# Editing a minibinder against a BFD domain protein

The starting design is an 88-residue minibinder that rests its third and fourth helices against a largely helical surface of the target, a BFD (2Fe-2S)-binding domain protein from Gammaproteobacteria. Nothing here is measured; every structure and outcome is computed.

Target: MCKKPDCVSAMQNLIAEVRKDFPFNVPEANICGISCIGCPKKLLEIVDTELCEWEVKLNDDVVPKLGEISRLGKLCKNVRRGLKRNGLVE

Starting binder: PEELLEKLRKMSVKEIKENPEEVFDIMQEIFFRMKDRLKKEGKMTPKRFRKLKYEIADLENEFDENYEKMSKKEFNKLWDKLYDFMNQ

The predicted pose of the binder on its target:
């Protein structure tokens, strides 16, 4: 289970996994086709803004609460569903 | 966005349970239209955007966790929550 010192590591690992799995580095022309269902660019924005916020907080030595890690994970899971439907993740 | 919610209300229990991805797609589109409306009205701040994206995620999770056992009445209650969400 996540202990308080381990919460920083858990959040870092979540962010790293999401940045590896999600297509943040794919050019816009390859992400958002002519008929975007759920608009992958908007979906990626939802997640990217949260990841950037937490990266800043972690650099400022903010320790995430377990509930904050869980909520970020759920947000990413919901966005991933839209990305998968658009063929952008497996 | 009212037409998207009406699509959800018209789906039968069978249609919903057989096509959960369509429900997710509609819920995500409702959120994006609500976000665009609030931005156009000058009512979107970074704090509000963060609050709203987690609120829609909570509704999506409620659907995801329960839809296989939900009745039409329970779906309609969820759609009422979505209606309240989209009219913020």
């Amino acid at each position: 289970m996540c202990k308080k010192p381990d919460c920083v590591s858990a959040m870092q690992n979540l962010i790293a996994e999401v940045r590896k799995d999600f297509p943040f580095n794919v050019p816009e022309a390859n992400i958002c086709g002519i008929s975007c269902i759920g608009c992958p660019k908007k979906l990626l924005e939802i997640v990217d803004t949260e990841l950037c916020e937490w990266e800043v907080k972690l650099n400022d030595d903010v320790v995430p609460k377990l509930g904050e890690i869980s909520r970020l994970g759920k947000l990413c899971k919901n966005v991933r569903r839209g990305l998968k439907r658009n063929g952008l993740v497996e | 966005p009212e037409e998207l919610l009406e699509k959800l209300r018209k789906m039968s229990v069978k249609e919903i349970k057989e096509n959960p991805e369509e429900v997710f797609d509609i819920m995500q589109e409702i959120f994006f239209r609500m976000k665009d409306r609030l931005k156009k009205e000058g009512k979107m701040t970074p704090k509000r955007f963060r609050k709203l994206k987690y609120e829609i995620a909570d509704l999506e999770n409620e659907f995801d966790e329960n839809y296989e056992k939900m009745s039409k009445k329970e779906f309609n209650k969820l759609w009422d929550k979505l209606y309240d969400f989209m009219n913020q």

Each mutant is compared with the parent, the best design so far. Edits always refer to binder residues.

## 1. K53R

Problem: K53, on helix 4, hydrogen-bonds to target T49 and the I46 backbone, and forms a salt bridge with E50. Is predicted binding weaker or stronger with K53R?

Solution: Weaker, with no reliable pose. The charge is unchanged, so arginine's broad tip may fit these polar partners poorly.

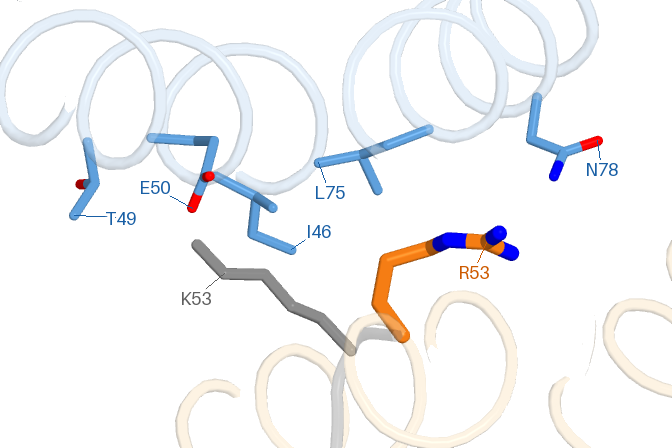
K53R, with the old side chain gray, the new orange, and target I46, T49 and E50 blue. These views use one predicted model apiece and draw its polar contacts as dashes; a bond that most other predictions lack is treated as absent in the text.

## 2. R50N

Problem: R50, on helix 4, forms salt bridges with target E50 and E53. Would you estimate that R50N strengthens, weakens or preserves binding?

Solution: Weakens, by this estimate, and the placement becomes uncertain. Short, neutral asparagine probably cannot engage this acidic patch.

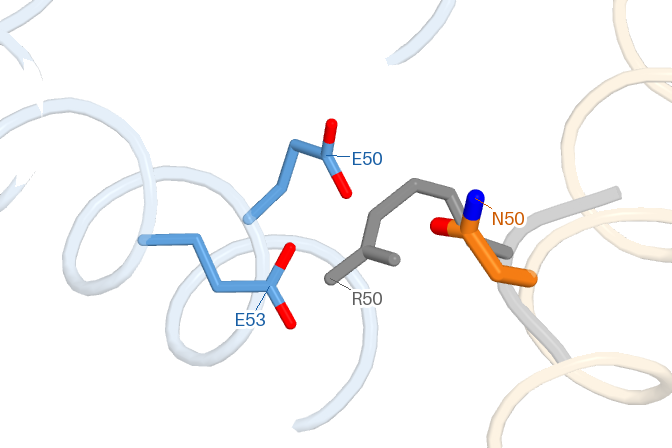
R50N beside target E50 and E53.

## 3. Q28I, F49S, Y54L

Problem: Q28 hydrogen-bonds to the target's N78 backbone, and F49 grazes target I46 and T49. Y54 hydrogen-bonds to target E50 and lies against R71 and L75. Are these edits likely to harm binding?

Solution: Yes, likely harmful. No clear pose emerges. Lost hydrogen bonds may matter, but no edit is isolated.

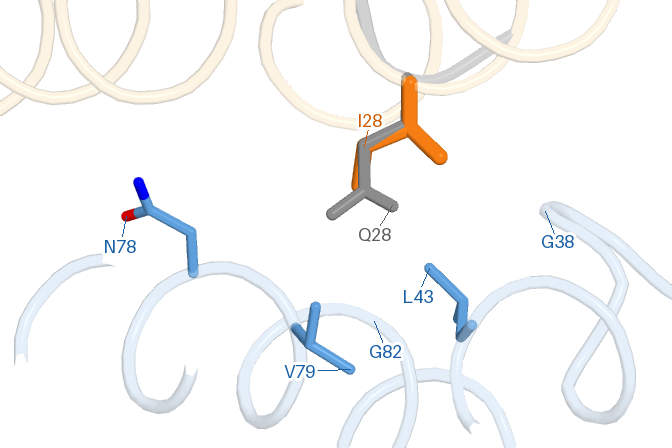
Q28I overlaid on the parent's pose, near target L43, N78 and V79.

## 4. F32M

Problem: F32, on helix 3, rests against target K42, L43 and I46. Should we expect weaker or stronger binding with F32M?

Solution: Weaker, as predicted, with contacts unresolved. Flexible methionine may cover this patch less well than a flat ring.

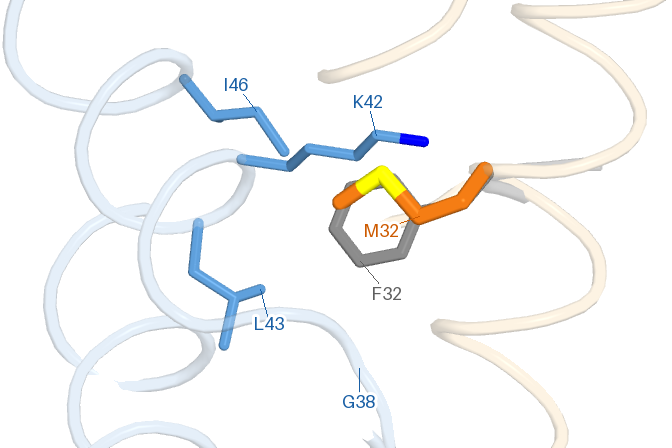
F32M beside target K42, L43 and I46.

## 5. Q28F, F49V, Y54Q

Problem: Q28 bonds to the target's N78 backbone, F49 brushes target I46, and Y54 covers target E50, R71 and L75. Do these replacements strengthen, weaken or preserve predicted binding?

Solution: They weaken it, leaving no dependable pose. Losing the tyrosine ring is one possible cause among several.

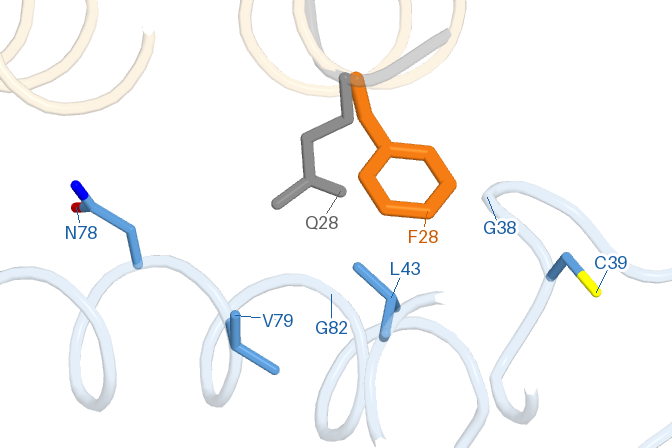
Q28F overlaid on the parent's pose, near target C39, L43 and N78.

## 6. K53Y

Problem: K53 makes polar contacts with target I46, T49 and E50. Is K53Y likely to harm binding?

Solution: No, likely neutral, and the parent stays. In a shifted pose, tyrosine meets target L43, I46, L75 and V79 and hydrogen-bonds to the N78 and V79 backbones. Binder F31 and F32 lose packing. New hydrophobic contact may offset the losses, suggesting that position 53 need not be charged.

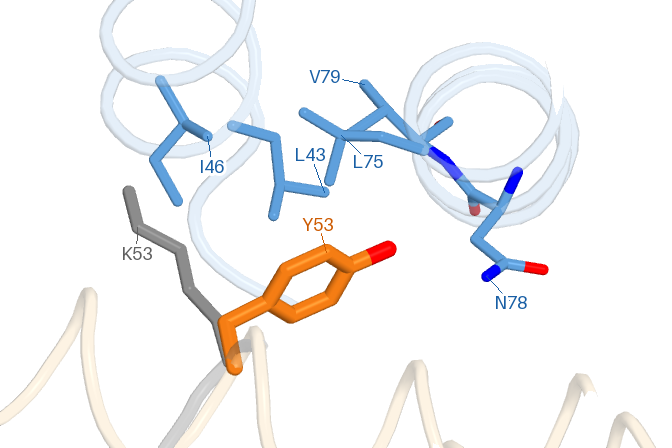
K53Y near target L43, I46, L75 and V79, with the parent overlaid on the new pose.

## 7. E60P

Problem: E60 touches target N78 and hydrogen-bonds to it. Weaker or stronger: predicted binding with E60P?

Solution: Weaker, with no settled placement. Proline lacks both glutamate's polar tip and a backbone NH, so it probably loses the bond and distorts helix 4.

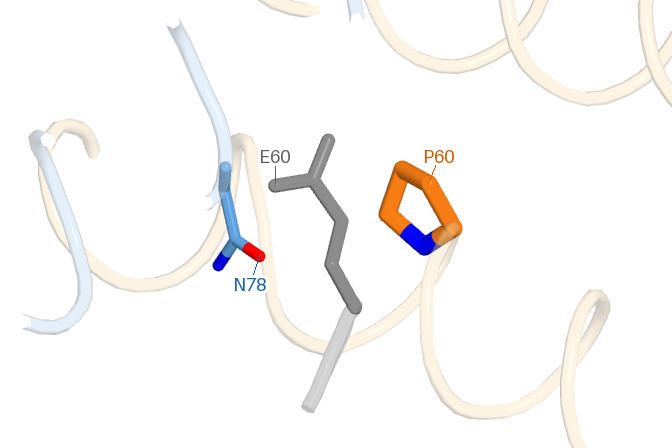
E60P beside target N78.

## 8. E21Q, D25E, Y54L

Problem: E21 touches target R81, D25 pairs with target R85, and Y54 bonds to target E50. What is your estimate: do these edits strengthen, weaken or preserve binding?

Solution: Weaken, by this estimate, and the pose is unclear. Every mutant replacing Y54 fares worse, hinting that its ring and hydroxyl matter, though it never changes alone.

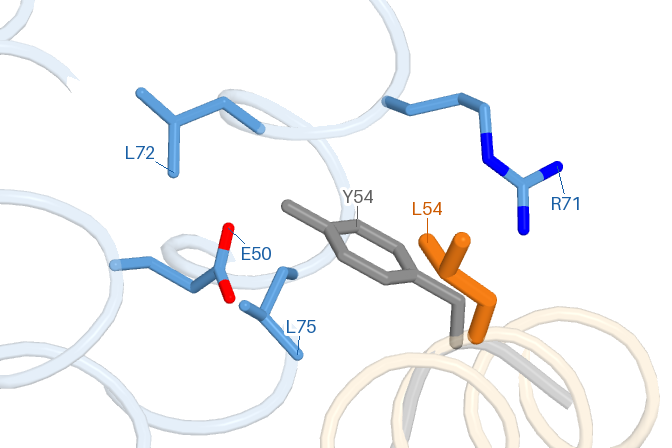
Y54L overlaid on the parent's pose, near target E50, R71 and L75.

## 9. D25E, A57K, D58W

Problem: D25 and D58 form salt bridges with target R85 and R71, respectively. The backbone of A57 bonds to target N78. Is this combination likely to harm binding?

Solution: Yes, likely harmful, with no trustworthy pose. Added bulk and lost negative charge may both suit this basic surface poorly.

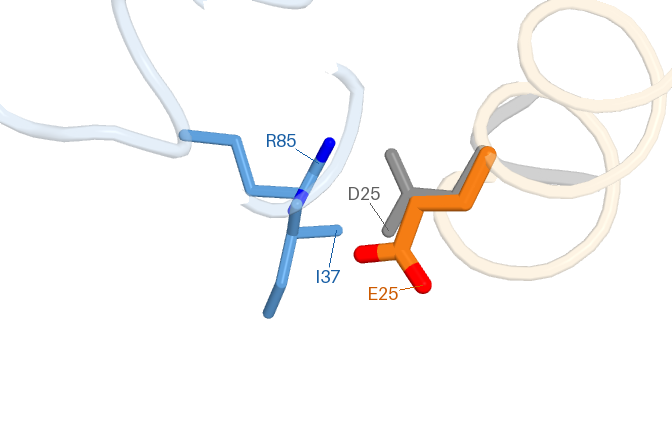
D25E overlaid on the parent's pose, near target I37 and R85.

## 10. E21M, F24L, Q28M

Problem: On helix 3, E21 and F24 lean on target R81, while Q28 bonds to the target's N78 backbone. Is modelled binding weaker or stronger with these edits?

Solution: Neither, so the parent stays. M21 touches target R81 and R85, L24 keeps target R81, and M28 reaches target L43. This packing may balance the loss of Q28's hydrogen bond and binder D64's salt bridge with target K77.

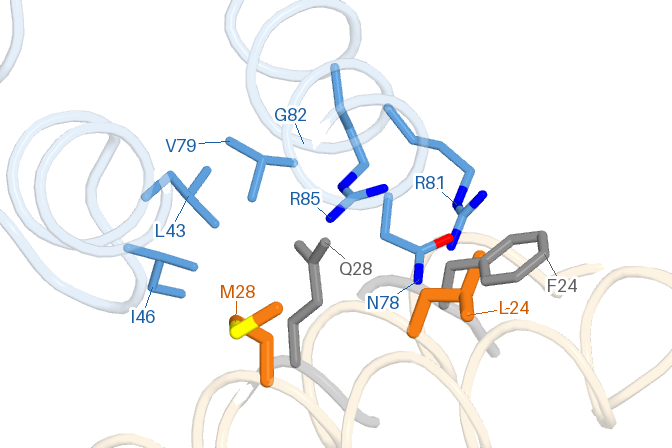
Q28M and F24L near target L43, N78, R81 and R85.

## 11. A57K

Problem: A57, on helix 4, bonds through its backbone to target N78. Would A57K alone strengthen, weaken or preserve binding?

Solution: Weaken, by this estimate, with no convincing placement. A long, positive side chain probably crowds this close approach near target R71 and K74.

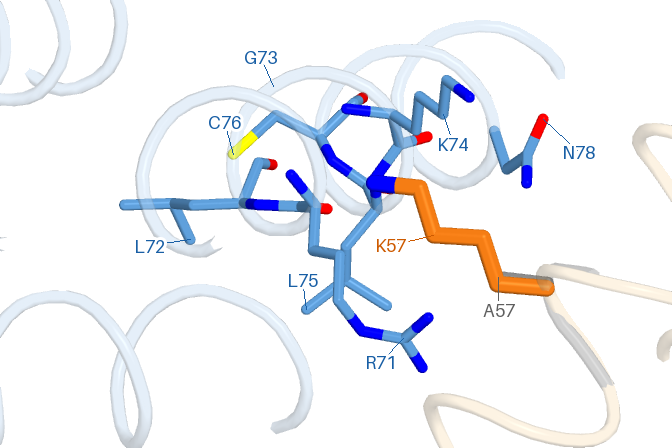
A57K overlaid on the parent's pose, near target R71, K74, L75 and N78.

## 12. A57S

Problem: A57 has only its backbone available to bond with target N78. Is A57S likely to harm binding?

Solution: No, likely beneficial, and by a large margin. This mutant becomes the parent. Serine keeps the backbone bond, adds a side-chain hydrogen bond to target N78 and nestles against L75. Binder K35 also gains a salt bridge with target E45. The hydroxyl seems small enough to add a bond without forcing the helices apart.

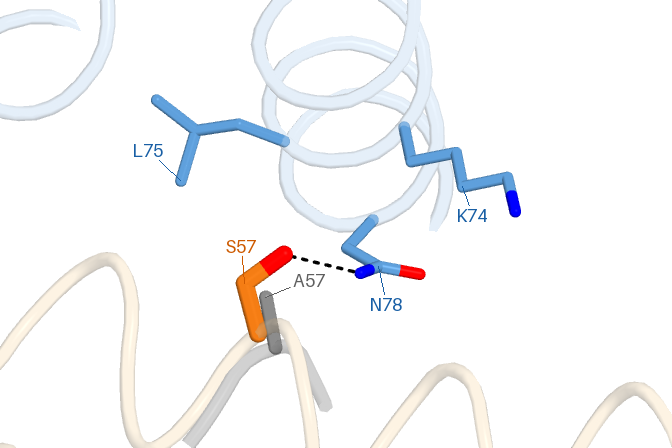
A57S beside target K74, L75 and N78.

## 13. F24L

Problem: F24 lies against target R81. Weaker or stronger: predicted binding with F24L alone?

Solution: Weaker. Leucine still touches R81, but binder E21 loses that contact, R50 loses its bridge to target E53, and S57 loses its backbone bond to target N78. The ring may help orient the binder. Its value could depend on context, since mutant 10 tolerates leucine alongside other edits.

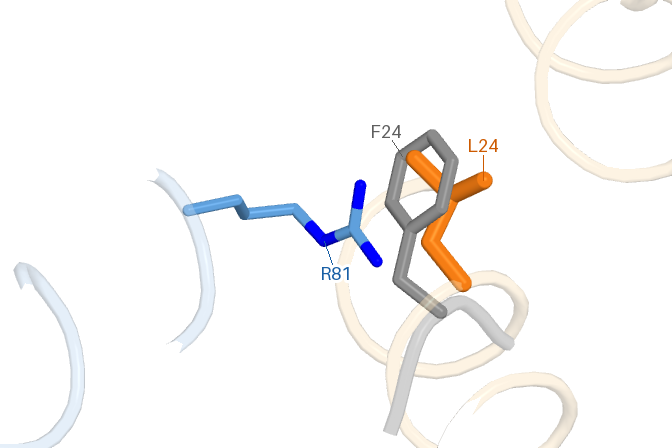
F24L beside target R81.

## 14. F24Q, F32D, S57T

Problem: F24 meets target R81, F32 covers target K42, L43 and I46, and S57 engages target L75 and N78. Would you expect these edits to strengthen, weaken or preserve binding?

Solution: Weaken greatly, by this estimate, leaving the pose undetermined. Polar replacements may sacrifice aromatic packing, and threonine's methyl may crowd position 57, but these effects cannot be separated.

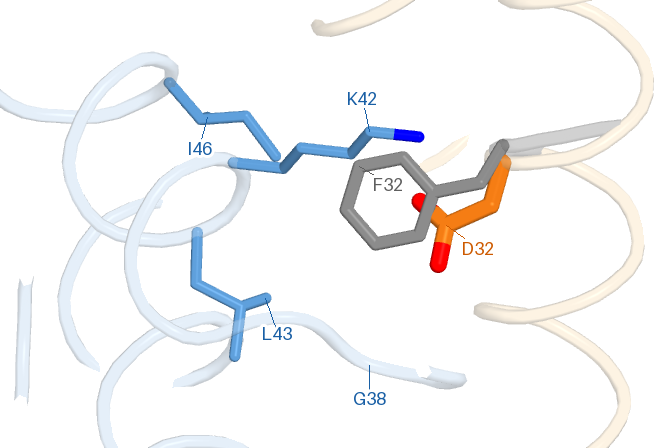
F32D overlaid on the parent's pose, near target K42, L43 and I46.

## 15. E29D, D64S, E65T

Problem: E29 touches target I37. On helix 4, D64 forms salt bridges with target K77 and R81, and E65 with target K74. Are these edits likely to harm binding?

Solution: Yes, likely very harmful. No reliable arrangement appears. Removing two acids opposite a basic patch is a plausible cause, though shortening E29 may contribute.

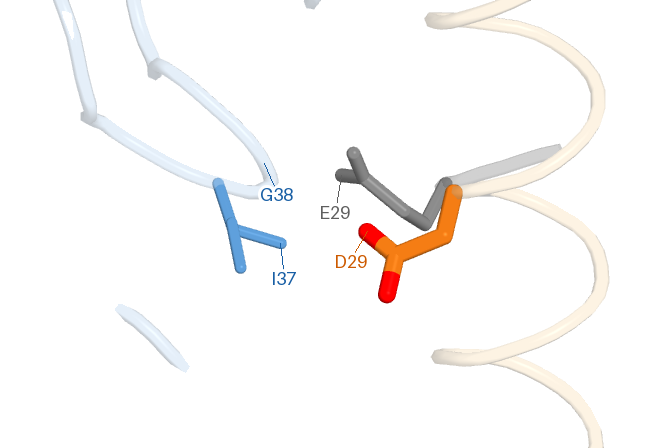
E29D overlaid on the parent's pose, near target I37 and G38.

## 16. K53A, N61S, N76D

Problem: K53 bonds to target I46, T49 and E50. N61 touches target K74 and hydrogen-bonds to N78. Binder N76, on helix 5, has no lasting target contact. Is predicted binding weaker or stronger with these edits?

Solution: Stronger, and this mutant becomes the parent. A53 only grazes target L43, I46 and L75, S61 keeps asparagine's contacts, and D76 gains no steady partner. Binder F32 now reaches target C39 and F49 reaches target K42, while binder E21, Q28 and F31 lose packing. Smaller side chains may let the surfaces settle differently, but the contacts do not clearly explain the gain or single out an edit.

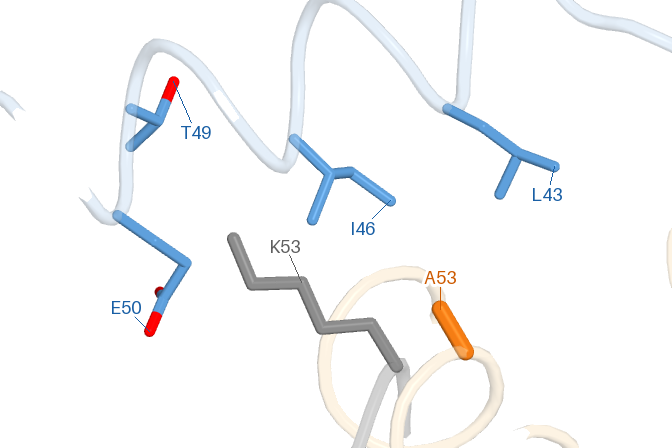
K53A near target L43, I46, T49 and E50.

## 17. F32K, S57D, E65D

Problem: F32 rests on target loop residues G38 and C39. S57 bonds to target N78 and the L75 backbone, and E65 pairs with target K74. Would these edits strengthen, weaken or preserve binding?

Solution: Weaken greatly, by this estimate, with no credible pose. Burying aspartate at position 57 may be costly, as may losing the ring or shortening E65.

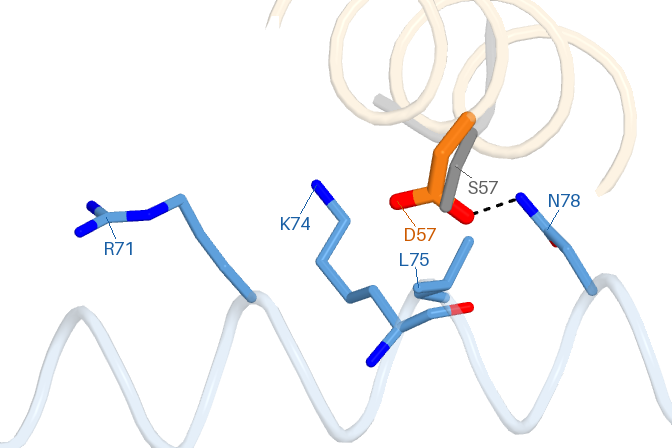
S57D near target R71, K74, L75 and N78.

## What this target wants

The best design is mutant 16, carrying K53A, A57S, N61S and N76D. It has a confidently modelled interface and is predicted to bind far better than the start.

Final binder: PEELLEKLRKMSVKEIKENPEEVFDIMQEIFFRMKDRLKKEGKMTPKRFRKLAYEISDLESEFDENYEKMSKKEFDKLWDKLYDFMNQ

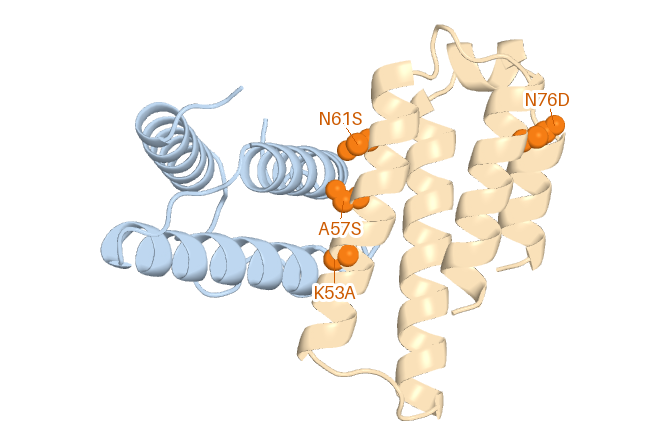
The final complex, with the target pale blue, the binder pale orange and the changed side chains as orange spheres.

The predictions most clearly favor a small hydrogen-bonding side chain, serine, at binder position 57, against target L75 and N78. They favor keeping aromatic rings at 24 and 32 and, less certainly, 54. Alanine at 53 and serine at 61 are supported only together with N76D.

They also favor complementary charges: binder R50 facing target E50 and E53, and binder D25, D58, D64 and E65 facing the basic stretch from target R71 to R85, although those acids are only changed in combinations. They argue against lysine at 57, arginine at 53, proline at 60, and combinations that strip away the rings or acids.